# Mutating a minibinder against an RNase H family protein

The target is an RNase H family protein from Bacillota, possibly a single domain of it.

Target sequence: MKFYTDGSRINGKEGFIIGWSAVCELGVLASSSQIGGSNINAEIFAIRDLLKYLTNKRVKILDNETEVEIVTDSLTSIQIINGYLKDPLSFDLSESINYVTADKISDYIKELNERNIEVKFKHVRGHGKDSSMEKEDIWGNLFADYVATYESQKLRDSLS

The binder is a helical miniprotein of 81 residues.

Starting sequence: DEDEDEDEEDEERIERMLDAILDRTKESIRRFLKKMYKFEKDEDEEIASGFEEAIDIVDDKYDEEELRLLLRSIYRMIFRR

The two are predicted to dock like this:
Amino acid sequence: MKFYTDGSRINGKEGFIIGWSAVCELGVLASSSQIGGSNINAEIFAIRDLLKYLTNKRVKILDNETEVEIVTDSLTSIQIINGYLKDPLSFDLSESINYVTADKISDYIKELNERNIEVKFKHVRGHGKDSSMEKEDIWGNLFADYVATYESQKLRDSLS
Amino acid sequence: DEDEDEDEEDEERIERMLDAILDRTKESIRRFLKKMYKFEKDEDEEIASGFEEAIDIVDDKYDEEELRLLLRSIYRMIFRR
């Protein structure tokens, strides 16, 4: 089953505000925001929160599914997660929240693997038409971007 | 019972998406709809027609509930194809 994640960073009065989302054909599965952070924080938090949602025992979306495909425009997030999965001991968790987040993601992936569900990542070029992209992935990425941006804007507006 | 709980969660997921689209200025909604119409105009006539109808609702008699119902249908059509 395909899932779409994205992050957003906007300027607020006292610094950056980030938002993130995970969506699929059934709508929004996870979305949130915070004061401060980087674009990469937003992107990887979206993946973490998606997998946290999907590992919840009450969630039936993965009933009869054997695969989770996470579509993201963040090549950096994919590289951090895959690097952590390959050699977690090469990462100092105190150096970055992205590494702490990758550790949590690895735990969620392990839990899904124990349920015979494989997790795959697919990189797409975000926010623009790519002639090699499936149409579903173009729309999924656009909706994830729109929700992520909405979350960051909503938090910014609440601070005014 | 479990099926009923999942159906309520499914409604909530779609409504969160529609809130993200509709909790904006009328001008912002119109710009989104026009962009989506242009994107689908030469790709999928049914979906493009849906966005054109949505633009008409925004421009003529803005009824948020009518627009929300239409956009929910469009969202499902996008992933059905």

The site combines the target's stretch around E25, L26 and G27 with a helical surface running from K135 to Q153, which displays the aromatic residues W139, F143, Y146 and Y150. All structures and binding changes here are computed predictions, not measurements.

Each variant is compared with the reference, the best design so far, which begins as the starting sequence. Mutated residues always belong to the binder, and the partners they touch belong to the target.

## I14F/F51L/Y75L

Problem: I14 grazes L26 and G27, while F51 rests on W139. Y75 lies against E25, G27 and F143 and hydrogen-bonds to the C24 backbone. What follows from I14F/F51L/Y75L?

Solution: Predicted affinity falls sharply, and no reliable pose emerges. Two aromatic rings and a hydroxyl leave the interface, which may explain it, though their effects cannot be separated.

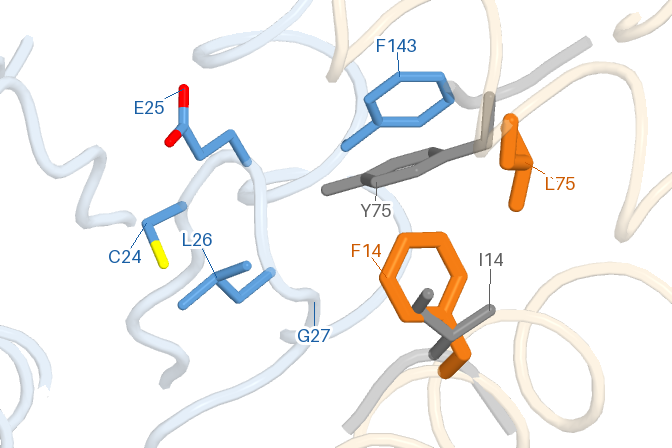
Y75L and I14F near target C24 to G27 and F143, with old side chains gray, new ones orange and target residues blue. Each close-up shows one of several predicted models, with close polar atoms joined by dashes; the text counts only contacts that most of the models share.

## E2Q/A20M/Y75D

Problem: E2 brushes K60, A20 sits against V147 and Y150, and Y75 meets E25 and F143. How does E2Q/A20M/Y75D fare?

Solution: The modelled interaction gets much weaker, with no settled placement. Aspartate at 75 plausibly sacrifices ring packing while bringing negative charge near the target's E25.

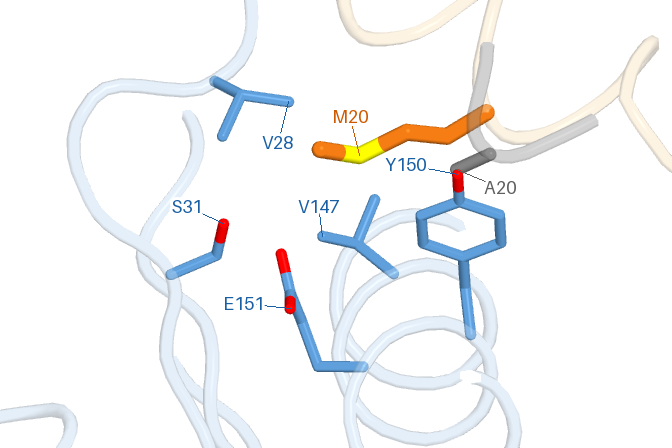
A20M beside target V28, V147 and Y150.

## R24K/E40S/F51R

Problem: R24 hydrogen-bonds to Y146 and Q153. E40 forms a salt bridge with K135 and, like F51, touches W139. What does R24K/E40S/F51R do?

Solution: The predicted effect is strongly negative, leaving the pose uncertain. Serine cannot keep the salt bridge, and arginine may be a poor substitute for a nonpolar ring beside the target's W139.

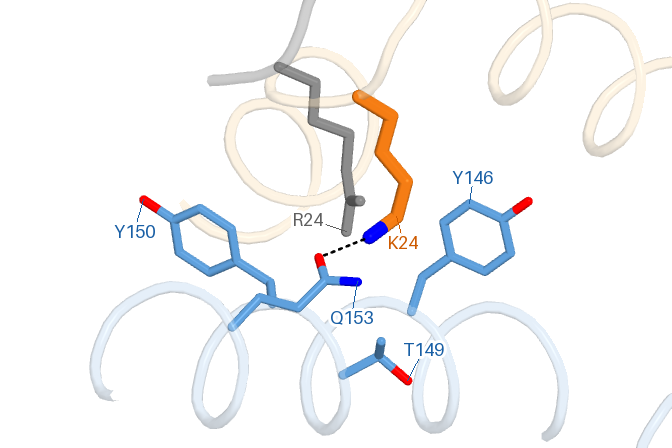
R24K with target Y146, Y150 and Q153.

## R13Y/R16E/E40K

Problem: R13 lies along L26 to L29, touches I61, and hydrogen-bonds to Y53 and the V28 backbone. R16 contacts V28 and S31, and E40 pairs with K135. What about R13Y/R16E/E40K?

Solution: This variant is predicted to bind far more weakly and has no dependable pose. Lysine at 40 may repel the target's K135, and tyrosine may fit poorly at 13.

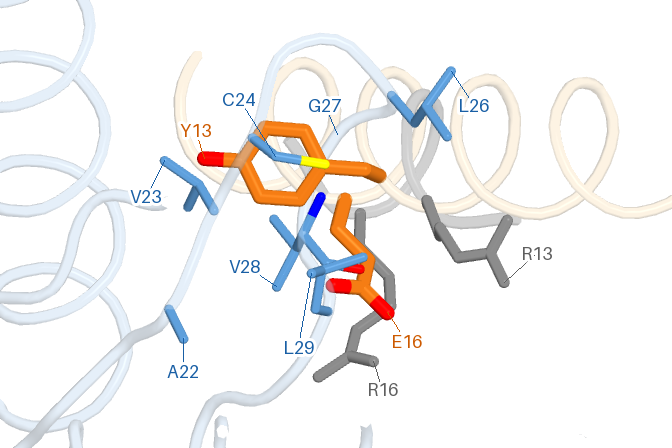
R13Y and R16E laid onto the reference pose, near target L26 to L29.

## E2R/E9K/I21E

Problem: E2 and E9 only skim K60 and Y53, respectively, while I21 leans on Y146. How does E2R/E9K/I21E compare?

Solution: No convincing complex forms, and predicted affinity falls steeply. A carboxylate replacing a hydrophobic contact at 21 is a likely cost, although the two charge reversals could contribute.

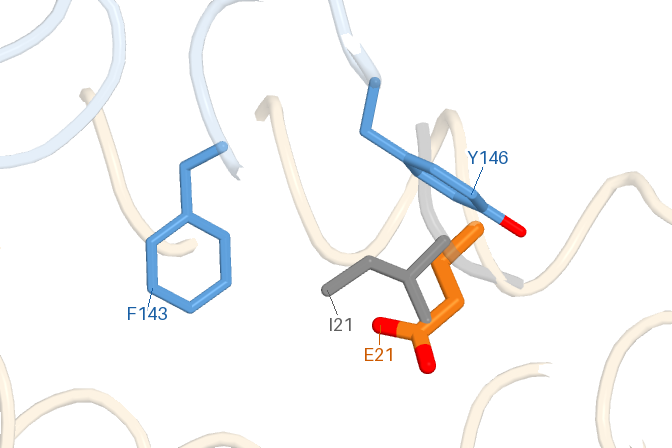
I21E laid onto the reference pose, by target F143 and Y146.

## R16L/I21E/Y75D

Problem: R16 hydrogen-bonds to S31, I21 touches Y146, and Y75 touches F143. What is expected of R16L/I21E/Y75D?

Solution: The modelled interaction gets far weaker, without a trustworthy pose. Two acids now face aromatic surface, where shedding their water would probably be costly.

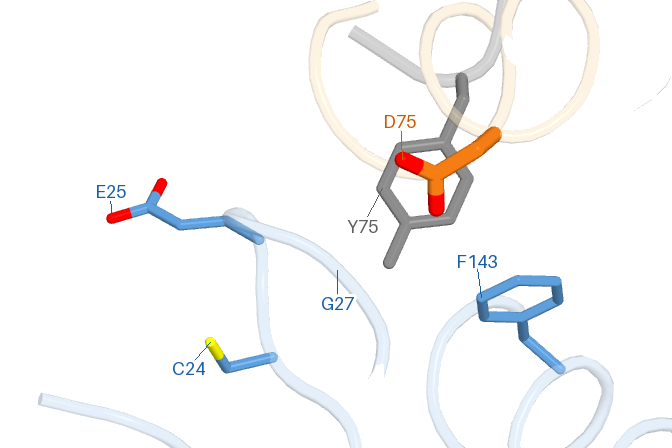
Y75D among target C24, E25, G27 and F143.

## D23M/F32W/Y75F

Problem: D23 hydrogen-bonds to Y150, F32 rests against Y146, and Y75 bonds to the C24 backbone. Where does D23M/F32W/Y75F lead?

Solution: Predicted affinity falls a long way, and the binder's placement is unresolved. Phenylalanine keeps the ring at 75 but lacks the hydroxyl. That loss, the missing bond at 23 or added bulk at 32 could each matter.

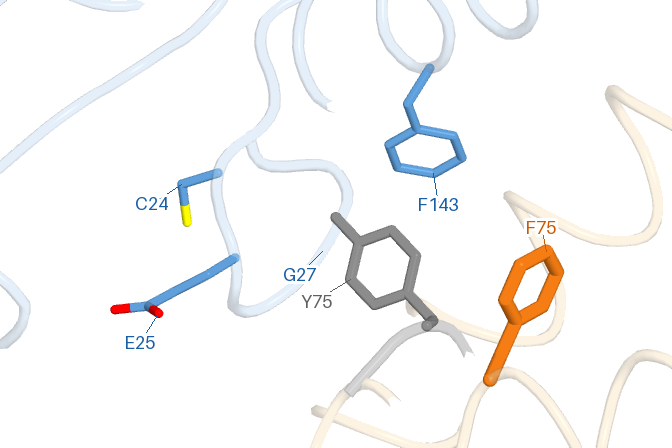
Y75F with target C24, E25, G27 and F143.

## E9V/R13W/Y75V

Problem: E9 lightly touches Y53, R13 follows L26 to L29, and Y75 covers G27 and F143. What happens with E9V/R13W/Y75V?

Solution: The predicted effect is heavily negative, with no credible pose. Tryptophan may crowd the target's backbone, while valine probably lacks the reach of Y75.

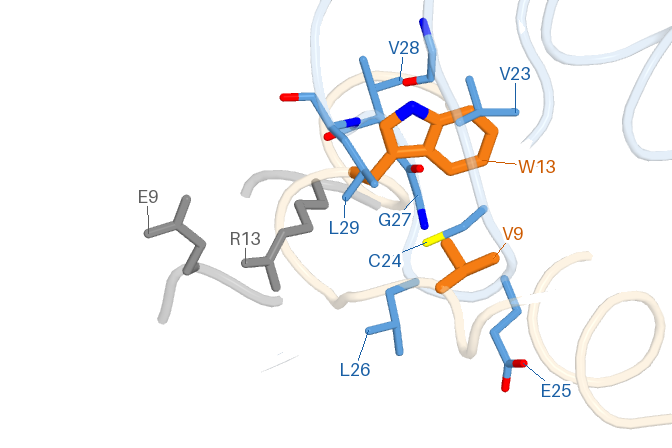
R13W and E9V laid onto the reference pose, near target A22 to L29.

## E6H/R16D/E43P

Problem: E6 grazes K60 and I61, and E43 grazes K135. R16 touches V28 and hydrogen-bonds to S31. What comes of E6H/R16D/E43P?

Solution: Predicted affinity is essentially unchanged, so the reference stays. D16 still touches target V28 without bonding to S31, and H6 and P43 remain peripheral. The S31 bond therefore seems dispensable, though new contacts from binder I21 and F32 to target F143 may offset losses.

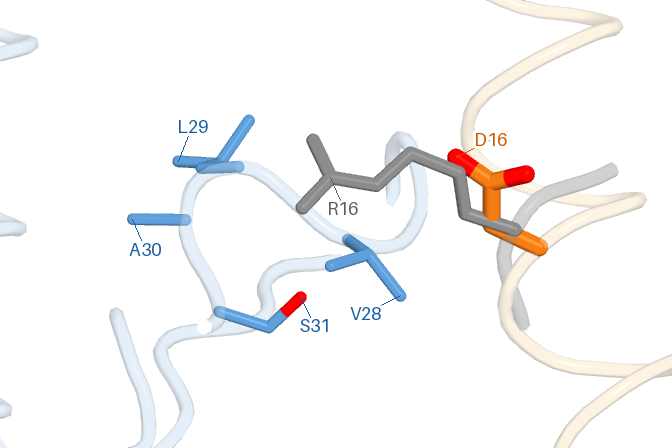
R16D beside target V28 to S31.

## R16M/M17Y/F79R

Problem: R16 meets V28 and S31, and M17 nestles among V23, V28, F143 and V147. F79 contacts E25, E136, G140 and F143. How does R16M/M17Y/F79R perform?

Solution: It is predicted to bind much more weakly, in no well-defined position. Rigid tyrosine may not fit where flexible methionine does, and arginine may lose the ring's packing at 79 despite nearby acids.

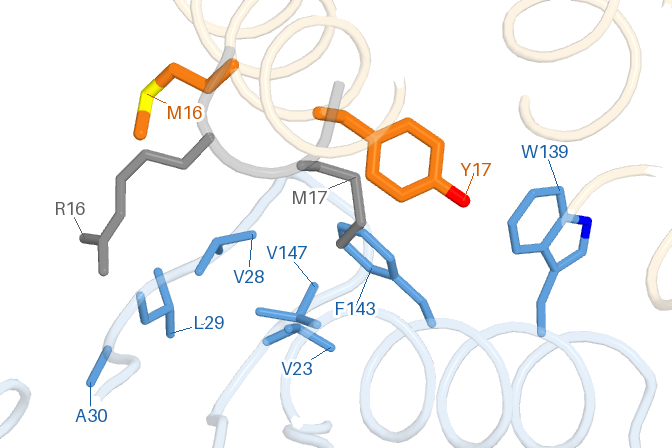
M17Y and R16M near target V23, V28, F143 and V147.

## R13M/E43V/Y75H

Problem: R13 hydrogen-bonds to Y53, E43 brushes K135, and Y75 bonds to the C24 backbone. What does R13M/E43V/Y75H change?

Solution: The modelled interaction gets weaker. M13 keeps the backbone bond to target V28 but touches Y53 without bonding, and V43 stays marginal. H75 bonds to the E25 backbone instead and leaves G27. Binder M17 loses target V28 and V147, suggesting looser packing.

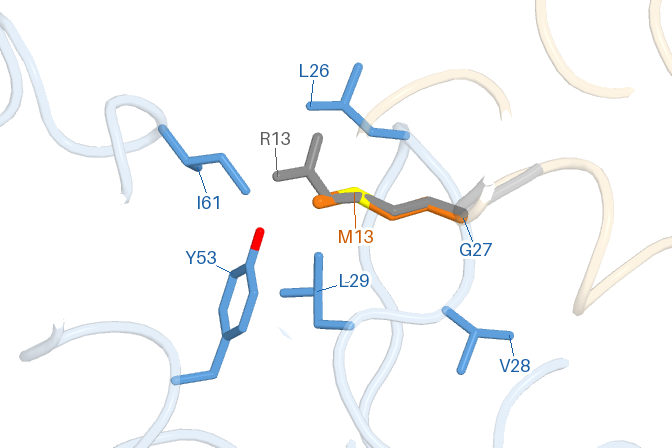
R13M along target L26 to L29, with Y53 and I61.

## E2D/E43R/Y75H

Problem: E2 and E43 make glancing contact with K60 and K135, respectively, and Y75 spans E25, G27 and F143. What is the effect of E2D/E43R/Y75H?

Solution: Predicted affinity falls. D2 has no lasting contact, R43 bonds to the target's M133 backbone, and H75 bonds to W139 and the E25 backbone. These new bonds apparently do not compensate, and the shared Y75H is a reasonable suspect in this variant and the preceding one.

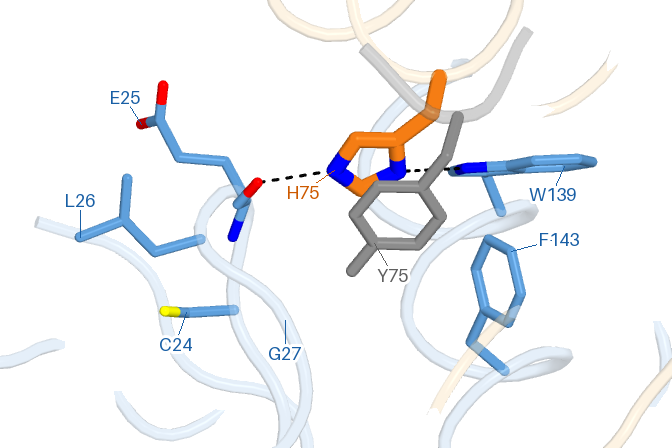
Y75H with target C24 to G27, W139 and F143.

## R13P/D19Q/F32L

Problem: R13 runs along L26 to L29 and reaches Y53 and I61. D19 skims Y150, and F32 contacts Y146. How does R13P/D19Q/F32L do?

Solution: Predicted affinity rises greatly, and all three mutations enter the reference. P13 gives up target Y53 and I61 but keeps the V28 backbone bond, while Q19 and L32 retain their predecessors' partners. Binder I14 and R16 gain bonds to the target backbone at L26 and L29. Compact proline may let the chains settle together, but its contribution is not isolated.

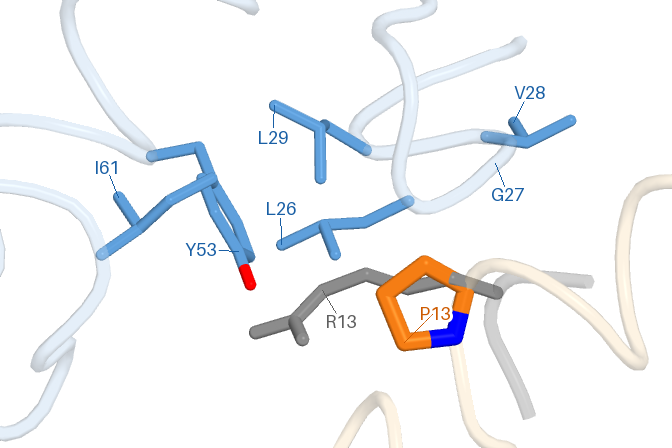
R13P against target L26 to L29, with Y53 and I61.

## D7L/P13I/M36L

Problem: D7 has no stable partner, P13 touches L26, G27 and L29, and M36 lies against W139 and F143. What results from D7L/P13I/M36L?

Solution: The predicted effect is severely negative, and the pose becomes unreliable. Isoleucine lacks proline's backbone constraint, and branched leucine may fit the target's rings less well than methionine.

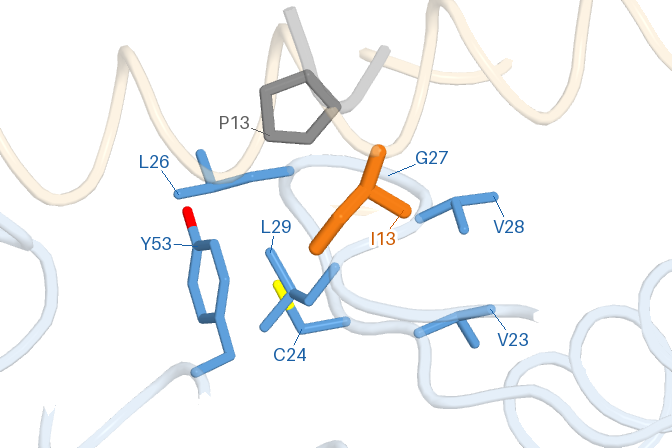
P13I laid onto the reference pose, near target L26 to L29 and Y53.

## E6L/R16E/Y75H

Problem: E6 makes no steady contact, R16 bonds to S31 and the L29 backbone, and Y75 bonds to the C24 backbone. What should we expect from E6L/R16E/Y75H?

Solution: The modelled interaction gets much weaker, with no secure placement. R16D was tolerated earlier, but R16 has since gained a backbone bond. Losing it may compound the replacement of Y75.

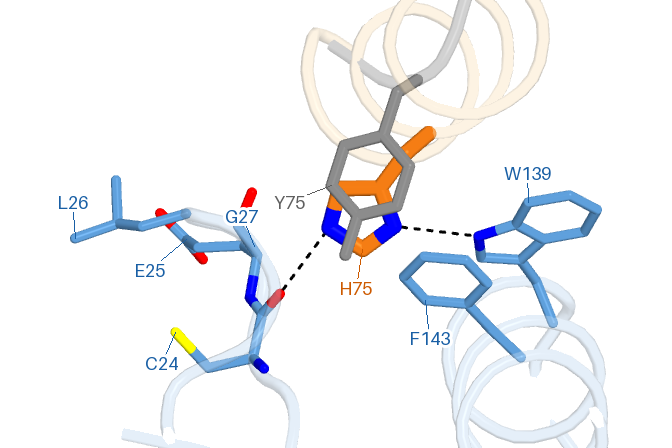
Y75H beside target C24 to G27, W139 and F143.

## A20F/K35R/E40Y

Problem: A20 touches Y150 and bonds through its backbone to Y146. K35 has no regular partner, and E40 contacts K135 and W139. Where does A20F/K35R/E40Y leave the design?

Solution: It is predicted to bind more tightly and becomes the reference, carrying all three mutations. F20 meets target F143, Y146, V147 and Y150. R35 touches L142 and forms a salt bridge with D145. Y40 lies against K135 and I138, bonding to the K135 backbone and to W139. The pose shifts, and binder P13 loses its bond to target V28. Broader coverage of the helical surface probably outweighs that loss and the vanished salt bridge at 40.

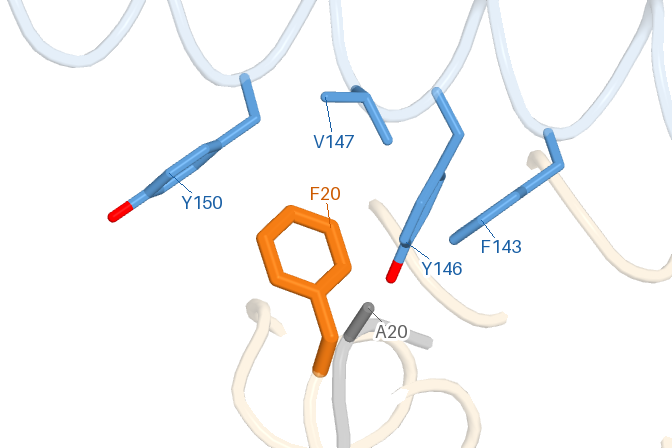
A20F, with the old binder laid onto the new pose, among target F143, Y146, V147 and Y150.

## M17L/F39V/Y75F

Problem: M17 contacts G27, W139 and F143, and F39 spans G126, H127, I138 and L142. Y75 now touches W139 and bonds to the E25 backbone. What does M17L/F39V/Y75F bring?

Solution: Predicted affinity falls sharply. L17 keeps the same partners, but V39 reaches only I138, and F75 loses the bond and just grazes W139. The losses at 39 and 75 are the likelier causes.

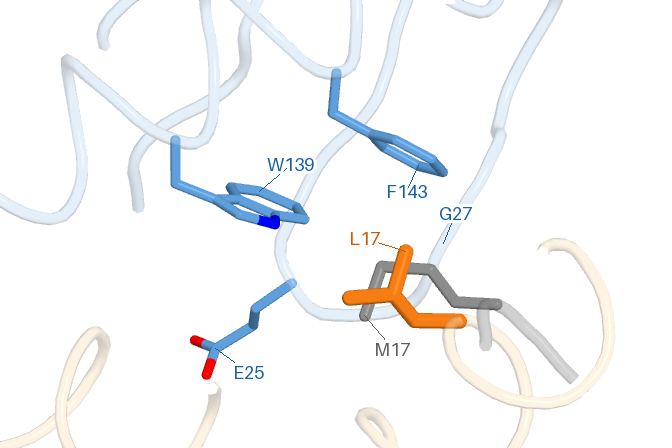
M17L with target E25, G27, W139 and F143.

## What this target wants

The best design carries R13P/D19Q/A20F/F32L/K35R/E40Y and is predicted to bind far more tightly than the start, with a confidently modelled interface.

Final sequence: DEDEDEDEEDEEPIERMLQFILDRTKESIRRLLKRMYKFYKDEDEEIASGFEEAIDIVDDKYDEEELRLLLRSIYRMIFRR

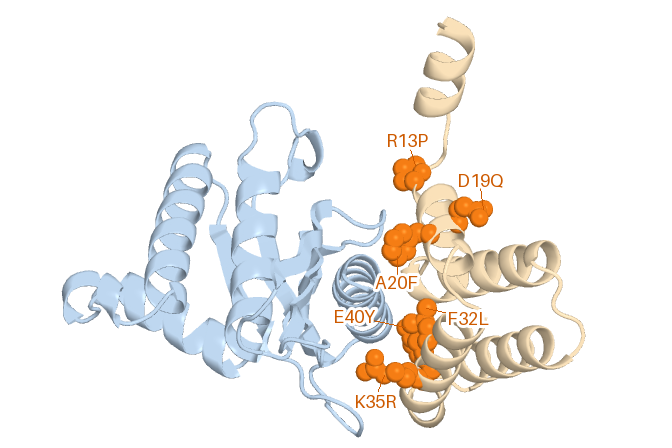
The final complex, with the target pale blue, the binder pale orange and side chains that differ from the start as orange spheres.

The predictions favor broad hydrophobic coverage of the target's helical surface. Binder M17, F20, I21, L32, M36, F51, I78 and F79 cover its W139, L142, F143 and Y146, while the rings of F39 and Y40 reach its I138. Charges suit the edges, where binder R31 and R35 pair with target D145, and binder D44 with target K135.

They also favor proline at binder position 13 and tyrosine at 75, which offers both a ring and a hydroxyl for the target's backbone. Every variant replacing Y75 has lower predicted affinity. Other changes to avoid are large aromatics at 13, a small side chain at 39, and charges at 21, 51 or 79. Because the mutations always come in groups, each of these preferences remains an inference.